# Editing a minibinder against YaaA

Our target is YaaA, a peroxide stress protein from Galactobacillus timonensis. The site combines several loops with a short strand and neighbouring helices, and it is rich in lysine and arginine.

Here is the target: MKIIISPAKKMKIEEDIDWETIPSFLPETRLLMGTINAMSSSDKKAMWNCSDAIAKHSEQLFNHMDLYGNRSPALFSYNGIQYQAMAPEAFTTTELAWLQDHLRILSGFYGVVRPLDGIVPYRLEMQAKLTIHGSDSLYHFWGRKLYEAVMDDNRILINLASKEYSDAITPWIDPQRGDRLINIVFGSLHNGKIVITSVHAKKARGKFVRWMAEEQIEDTEKLSQFHEDGYLYSPDHSSETTLVFLQQPDAVRCS

And our 64-residue starting binder: MTDEEFYEEIREVPIGDHRLAVAIMRRYKRAGLSRERLHEIIEEVGETDISYSEVAAMLDEVDS

Backbone model:
Amino acid sequence: MKIIISPAKKMKIEEDIDWETIPSFLPETRLLMGTINAMSSSDKKAMWNCSDAIAKHSEQLFNHMDLYGNRSPALFSYNGIQYQAMAPEAFTTTELAWLQDHLRILSGFYGVVRPLDGIVPYRLEMQAKLTIHGSDSLYHFWGRKLYEAVMDDNRILINLASKEYSDAITPWIDPQRGDRLINIVFGSLHNGKIVITSVHAKKARGKFVRWMAEEQIEDTEKLSQFHEDGYLYSPDHSSETTLVFLQQPDAVRCS
Amino acid sequence: MTDEEFYEEIREVPIGDHRLAVAIMRRYKRAGLSRERLHEIIEEVGETDISYSEVAAMLDEVDS
């Protein structure tokens, strides 16, 4: 059973915790780095789809990039809301070993990384538009490689990734091969409809990963036992492929 | 603390509810937040759930 999660746009350098393994797709990453470094500044800004300030910072990351120097473990390199809620610095050695075996972080630049893979700061979103030797998208560039890298002999994927990133995997899922993709949804009930907000969902995803590592969850039947931050499993909104967790249904937004 | 007020309000907008997002952005633009600052906060809230182009389109609607 593997768990897929999104990266974060915000990254930091971790100097105190060592990486242990090497990203599986460094040749592809080097090709992407070379392609990006050959682009004009205006084309890079369009590819990053960002403000001038972010484009300038990102261009400097790539100009000084050394894929083999000053690497940090991936789990400690991302600094978004999901990762802050996960609190990677609080994991025990046993929990980190479990995560290294079960957790897979998707990346437009690295493809997929394990928690303790050594990475450098970058900016490249999976939806970024660039041309890479006949590929017009990163989805086409990565193709089936990411699905094959995350799918194990158990053929069970727990999806905690955003749509942008899970779209690199979902086209390749085949139930006839015994593939099971289990989507984990965090929302609230508003007038009979499930409402999902990005900040709350990302916090819950981070806490869900932490909970799975703390409890050493290996059985998909145990996934419904999660109950942090007022989220409770909702059998009525769930299916074989989607587990829905609802936070307090009486939240009112009006005035 | 207009930035903090915007962050706390915009983070409660459902993913894909662009009309509500635009209404909130318009209110805070009128309250003095710059277009760039609105964009930065929305990007922090949405991260991989929304693109720069989607936010820019909503802000263009605010400015129209």

Every structure and outcome here is computed, with binding judged from predicted complexes rather than measured. Each candidate is one edit to the working design, the best binder so far.

## 1. T48N

We begin in the loop after the binder's third helix, where Thr48 hydrogen-bonds to target Ser162 and packs against Tyr165. If T48N is made, the binder is predicted to bind better, so we keep it. Asn48 retains the Tyr165 contact but drops the hydrogen bond, and the contacts leave the gain unexplained.

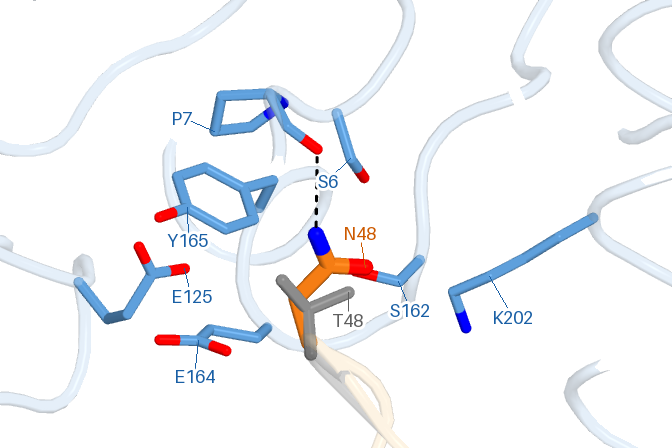
T48N near target Ser162, Glu164 and Tyr165, with the old side chain gray, the new one orange and target residues blue. Here and below, any dashes link polar atoms that lie close in one sampled model; only those that persist from model to model count as bonds in the text.

## 2. E43Y

In the third helix, binder Glu43 forms a salt bridge with target Arg123. The E43Y variant is predicted to perform on par with the working design, which stands. Tyrosine packs against target Lys9 and Asn49 and hydrogen-bonds to the latter, perhaps offsetting the lost bridge.

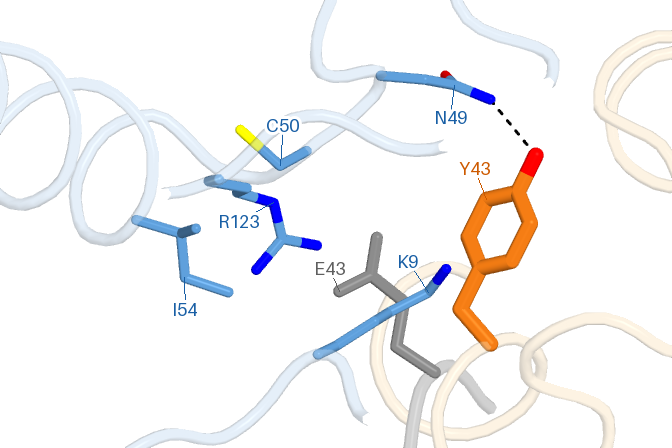
E43Y beside target Lys9, Asn49 and Arg123.

## 3. E12A

Over in the first helix, binder Glu12 hydrogen-bonds to target His200 and pairs with Arg253. For predicted binding, E12A is inconsequential, and we leave it behind. Alanine only grazes target Thr197, suggesting that those polar contacts contribute little.

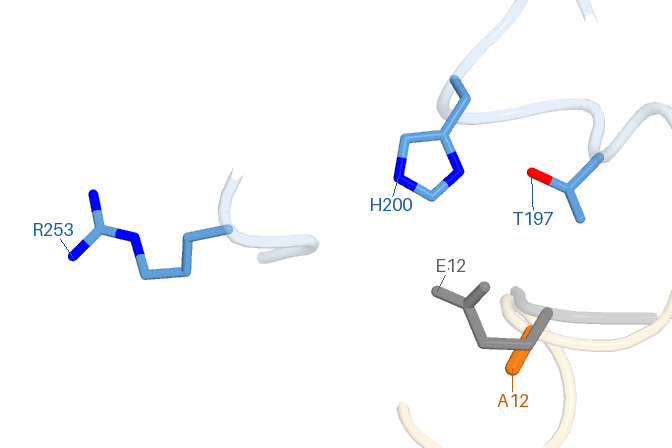
E12A near target Thr197, His200 and Arg253.

## 4. V45A

Binder Val45, late in the third helix, packs against target Val199 while its backbone hydrogen-bonds to Ser198. Upon V45A, the complex is predicted to form far less readily, and no reliable pose emerges. Valine's branched side chain probably supplies hydrophobic packing that alanine is too short to match.

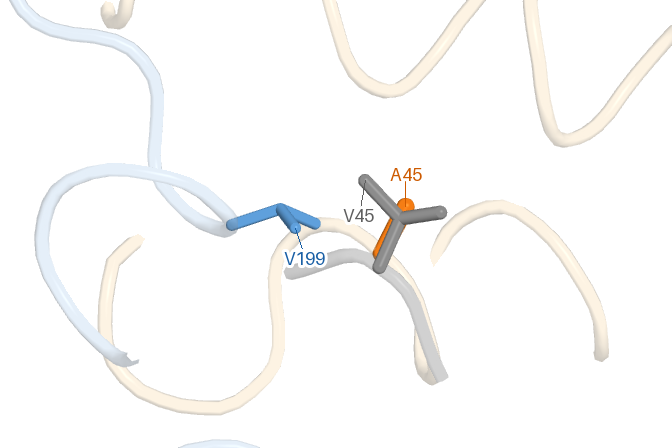
V45A beside target Val199.

## 5. E47K

Next door, binder loop residue Glu47 only brushes target Lys9, Gly80 and Lys202. With E47K introduced, predicted affinity falls sharply, leaving the binder's placement uncertain. A positive charge near those lysines is probably repelled, so even a light contact can matter.

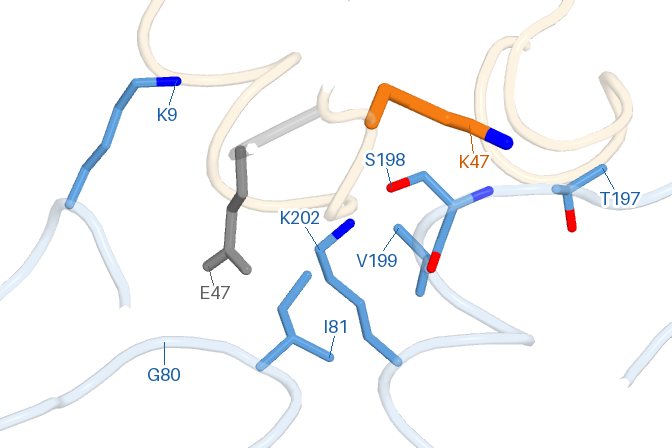
E47K, overlaid on the earlier pose, near target Lys9, Gly80 and Lys202.

## 6. I15P

In the loop after the first helix, binder Ile15 makes a backbone-to-backbone hydrogen bond with target Ile196 and packs along Ile196, Thr197 and Ser198. If I15P is made, we expect far worse binding, and the model finds no convincing arrangement. Proline lacks an amide hydrogen and constrains the chain, which likely disrupts this pairing.

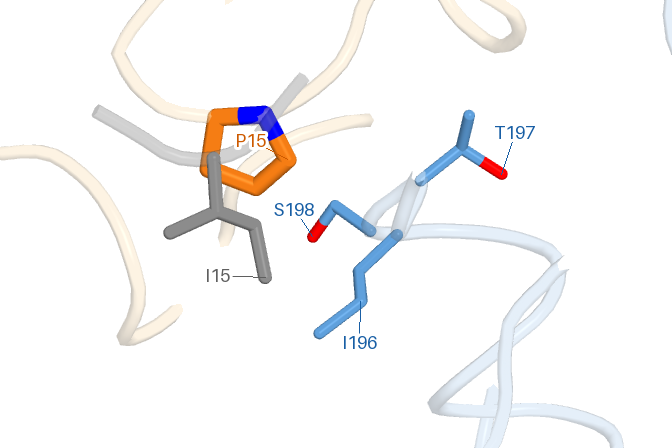
I15P alongside target Ile196, Thr197 and Ser198.

## 7. R11L

Binder Arg11, in the first helix, rests on target Val199, close to the like charge of Lys203. The R11L variant is predicted to perform far worse than the working design, without a trustworthy pose. The contacts don't explain this well; arginine's reach, or a role within the binder, may outweigh any repulsion.

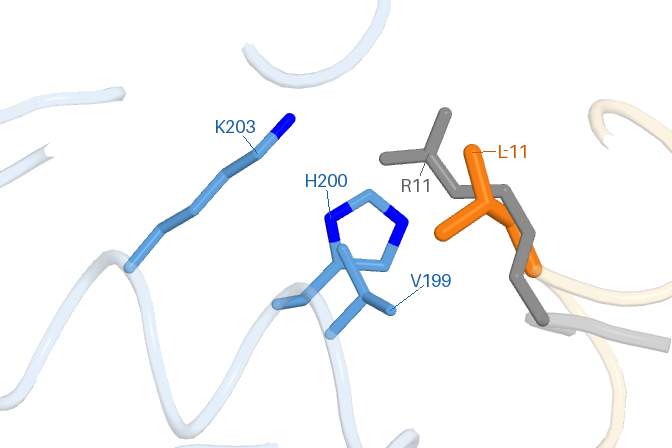
R11L near target Val199, His200 and Lys203.

## 8. Y52F

In the fourth helix, binder Tyr52 lies against target Trp48, Asn49, Glu125 and Ala128, and hydrogen-bonds to the Glu125 backbone. For predicted binding, Y52F is very harmful, and the complex becomes uncertain. Only a hydroxyl has gone, so that group probably helps anchor the ring.

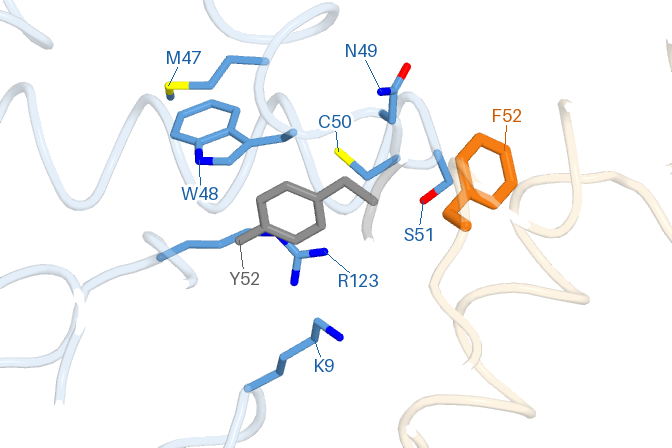
Y52F, overlaid on the earlier pose, near target Trp48, Asn49 and Arg123.

## 9. E12K

Now we reverse the charge of binder Glu12, the partner of target His200 and Arg253. Upon E12K, the modelled complex forms about as readily, and the working design stays. Lysine just skims target Thr197, while binder Asn48 picks up packing on Ser162. Charge seems unimportant at position 12.

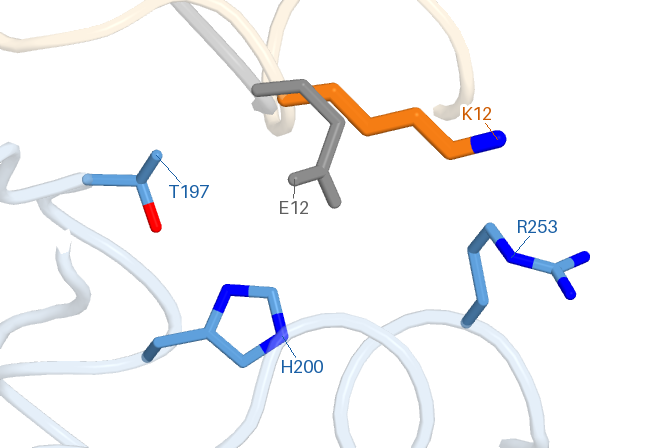
E12K near target Thr197, His200 and Arg253.

## 10. E47V

Back to binder Glu47, lightly touching target Lys9, Gly80 and Lys202. With E47V introduced, predicted affinity falls. Valine merely grazes target Ser198, and the binder shifts. It gains contacts elsewhere, including Tyr52 on target Cys50, but loses others, including the Val45 bond to Ser198 and the Asn48 packing on Tyr165. Since both lysine and valine fare worse, the negative charge probably helps position this loop.

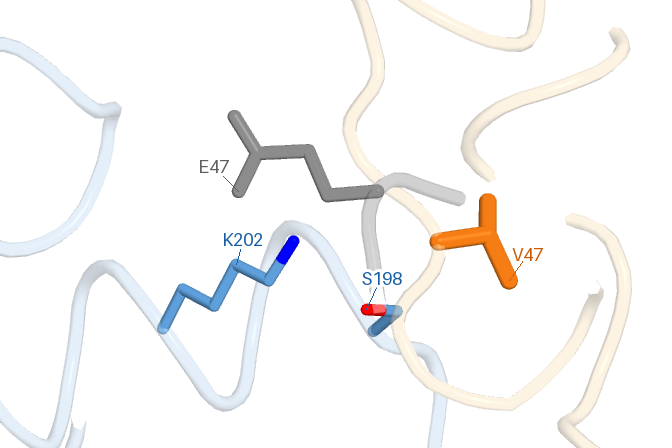
E47V near target Ser198 and Lys202, with the old binder overlaid on the new pose.

## 11. E12Y

What about a ring in place of binder Glu12, with its links to target His200 and Arg253? If E12Y is made, the binder is predicted to bind worse. Tyrosine packs on His200 but loses the polar contacts. Alanine and lysine lose them harmlessly, so the ring's bulk is the likelier problem.

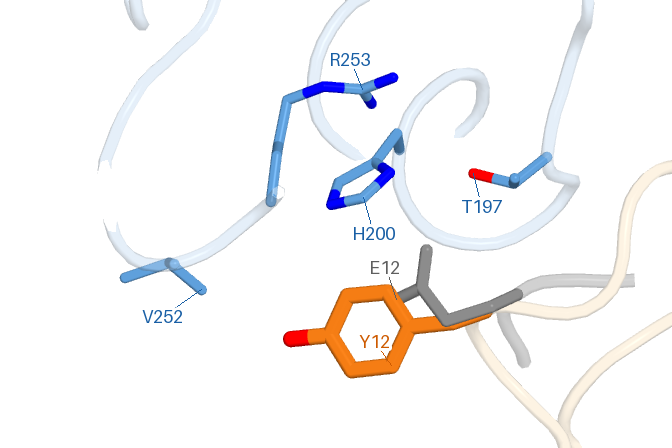
E12Y near target His200, Val252 and Arg253.

## 12. E43Q

Here binder Glu43, paired with target Arg123, gives way to its neutral counterpart. The E43Q variant is expected to perform on par with the working design and is not adopted. Glutamine hydrogen-bonds to the backbone of target Asn49. As with tyrosine, a new polar contact may compensate for the bridge.

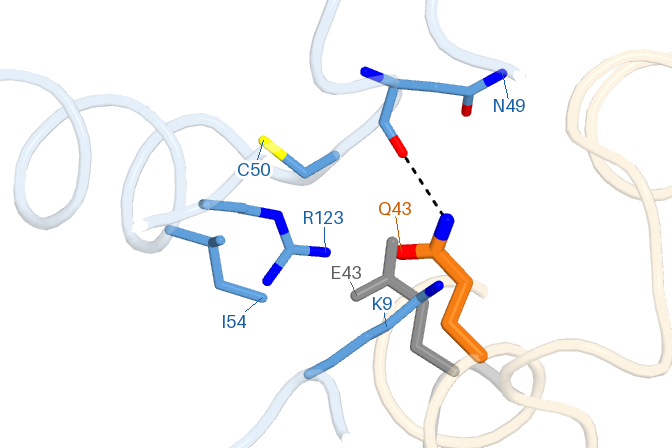
E43Q beside target Lys9, Asn49 and Arg123.

## 13. G46L

At the end of the third helix, the backbone of binder Gly46 hydrogen-bonds to target Ser198. For predicted binding, G46L is beneficial, and it joins T48N in the working design. Leucine keeps that bond and adds no target contact. It favors helices more than glycine does, so it may steady the backbone here.

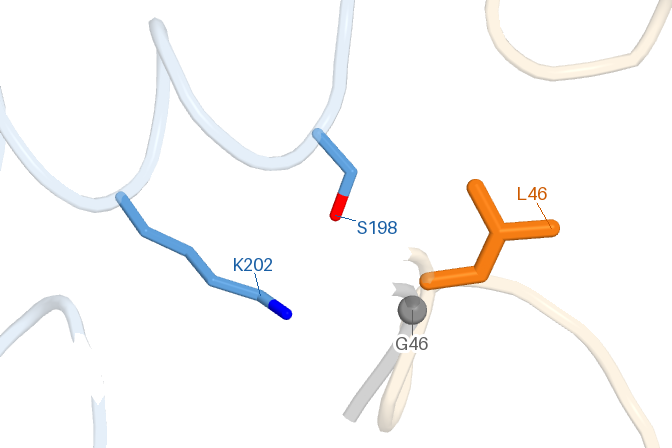
G46L near target Ser198 and Lys202.

## 14. E43K

In this working design, binder Glu43 makes its salt bridge with target Lys9. Upon E43K, the complex is predicted to form far less readily, with no dependable pose. Neutral replacements were tolerated in the previous working design, so repulsion from target Lys9 and Arg123 is the probable cause.

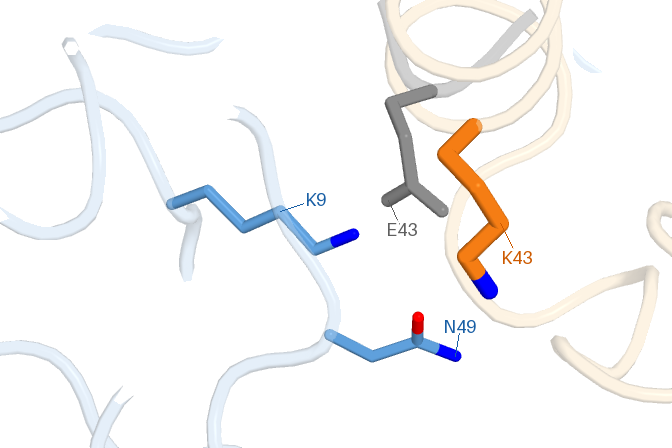
E43K beside target Lys9 and Asn49.

## 15. E12Q

Binder Glu12 still hydrogen-bonds to target His200. With E12Q introduced, predicted affinity holds steady, so the glutamate stays. Glutamine makes only glancing contact with target Thr197 and His200, again suggesting that the bond is dispensable.

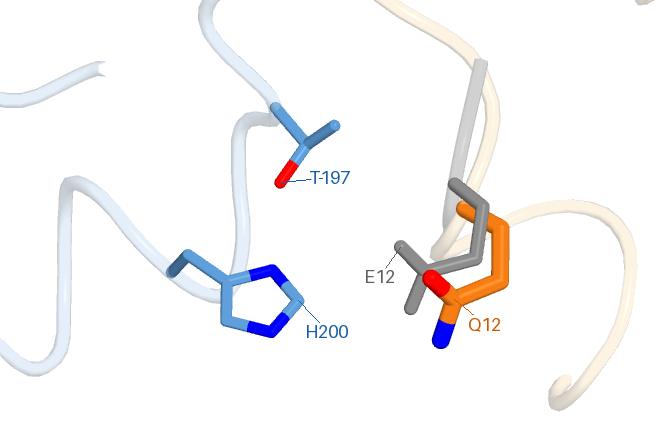
E12Q near target Thr197 and His200.

## 16. V13L

Just past the first helix, binder Val13 lightly touches target Ile196 and Thr197. If V13L is made, we expect far worse binding, and no credible pose is found. Such faint contacts don't account for this. Perhaps the longer leucine disturbs the loop carrying Ile15.

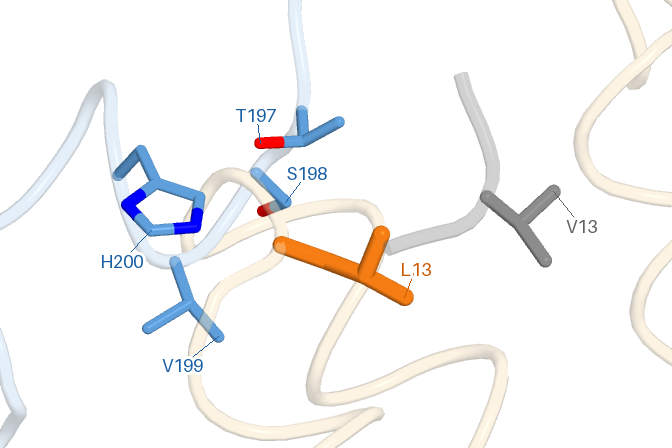
V13L, overlaid on the earlier pose, near target Thr197, Ser198 and Val199.

## 17. A56N

Binder Ala56, in the fourth helix, has no consistent contact with the target. The A56N variant is predicted to outperform the working design, so we keep it. The new asparagine hydrogen-bonds to target Asn49. Its amide apparently reaches a partner that a methyl group cannot, extending the interface beside binder Tyr52.

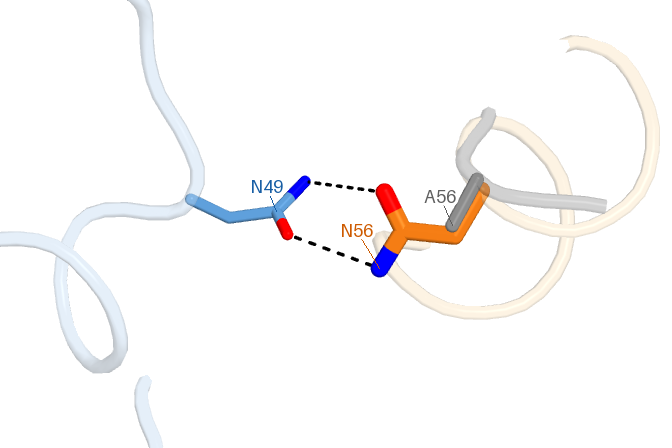
A56N beside target Asn49.

## What this target wants

Our best design carries T48N, G46L and A56N. Its modelled interface is confident, and it is predicted to bind far better than the starting binder.

Here is its sequence: MTDEEFYEEIREVPIGDHRLAVAIMRRYKRAGLSRERLHEIIEEVLENDISYSEVNAMLDEVDS

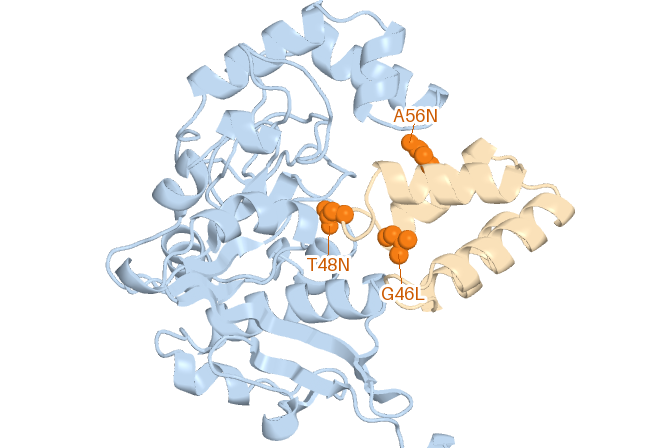
The final complex, with the target pale blue, the binder pale orange and side chains that differ from the start as orange spheres.

So what do the predictions favor? Along the target's stretch from Ile196 to Val199, they favor binder Ile15 with its backbone pairing intact, and Val45 and Arg11 against Val199. Leucine at binder position 46 is preferred to glycine, possibly for the helix's sake.

Facing target Lys9, Arg123 and Lys202, they favor glutamate at binder position 47, which bridges to Lys202 in the final model, and an acidic or neutral hydrogen-bonding side chain at 43. Around target Asn49, they favor binder Tyr52, hydroxyl included, and an amide at 56. Asparagine also suits binder position 48, against target Tyr165.

Finally, the predictions warn against lysine at binder positions 43 and 47, valine at 47, proline at 15, alanine at 45, phenylalanine at 52, and leucine at 11 or 13. Position 12 is forgiving about charge, but a bulky tyrosine there is best avoided.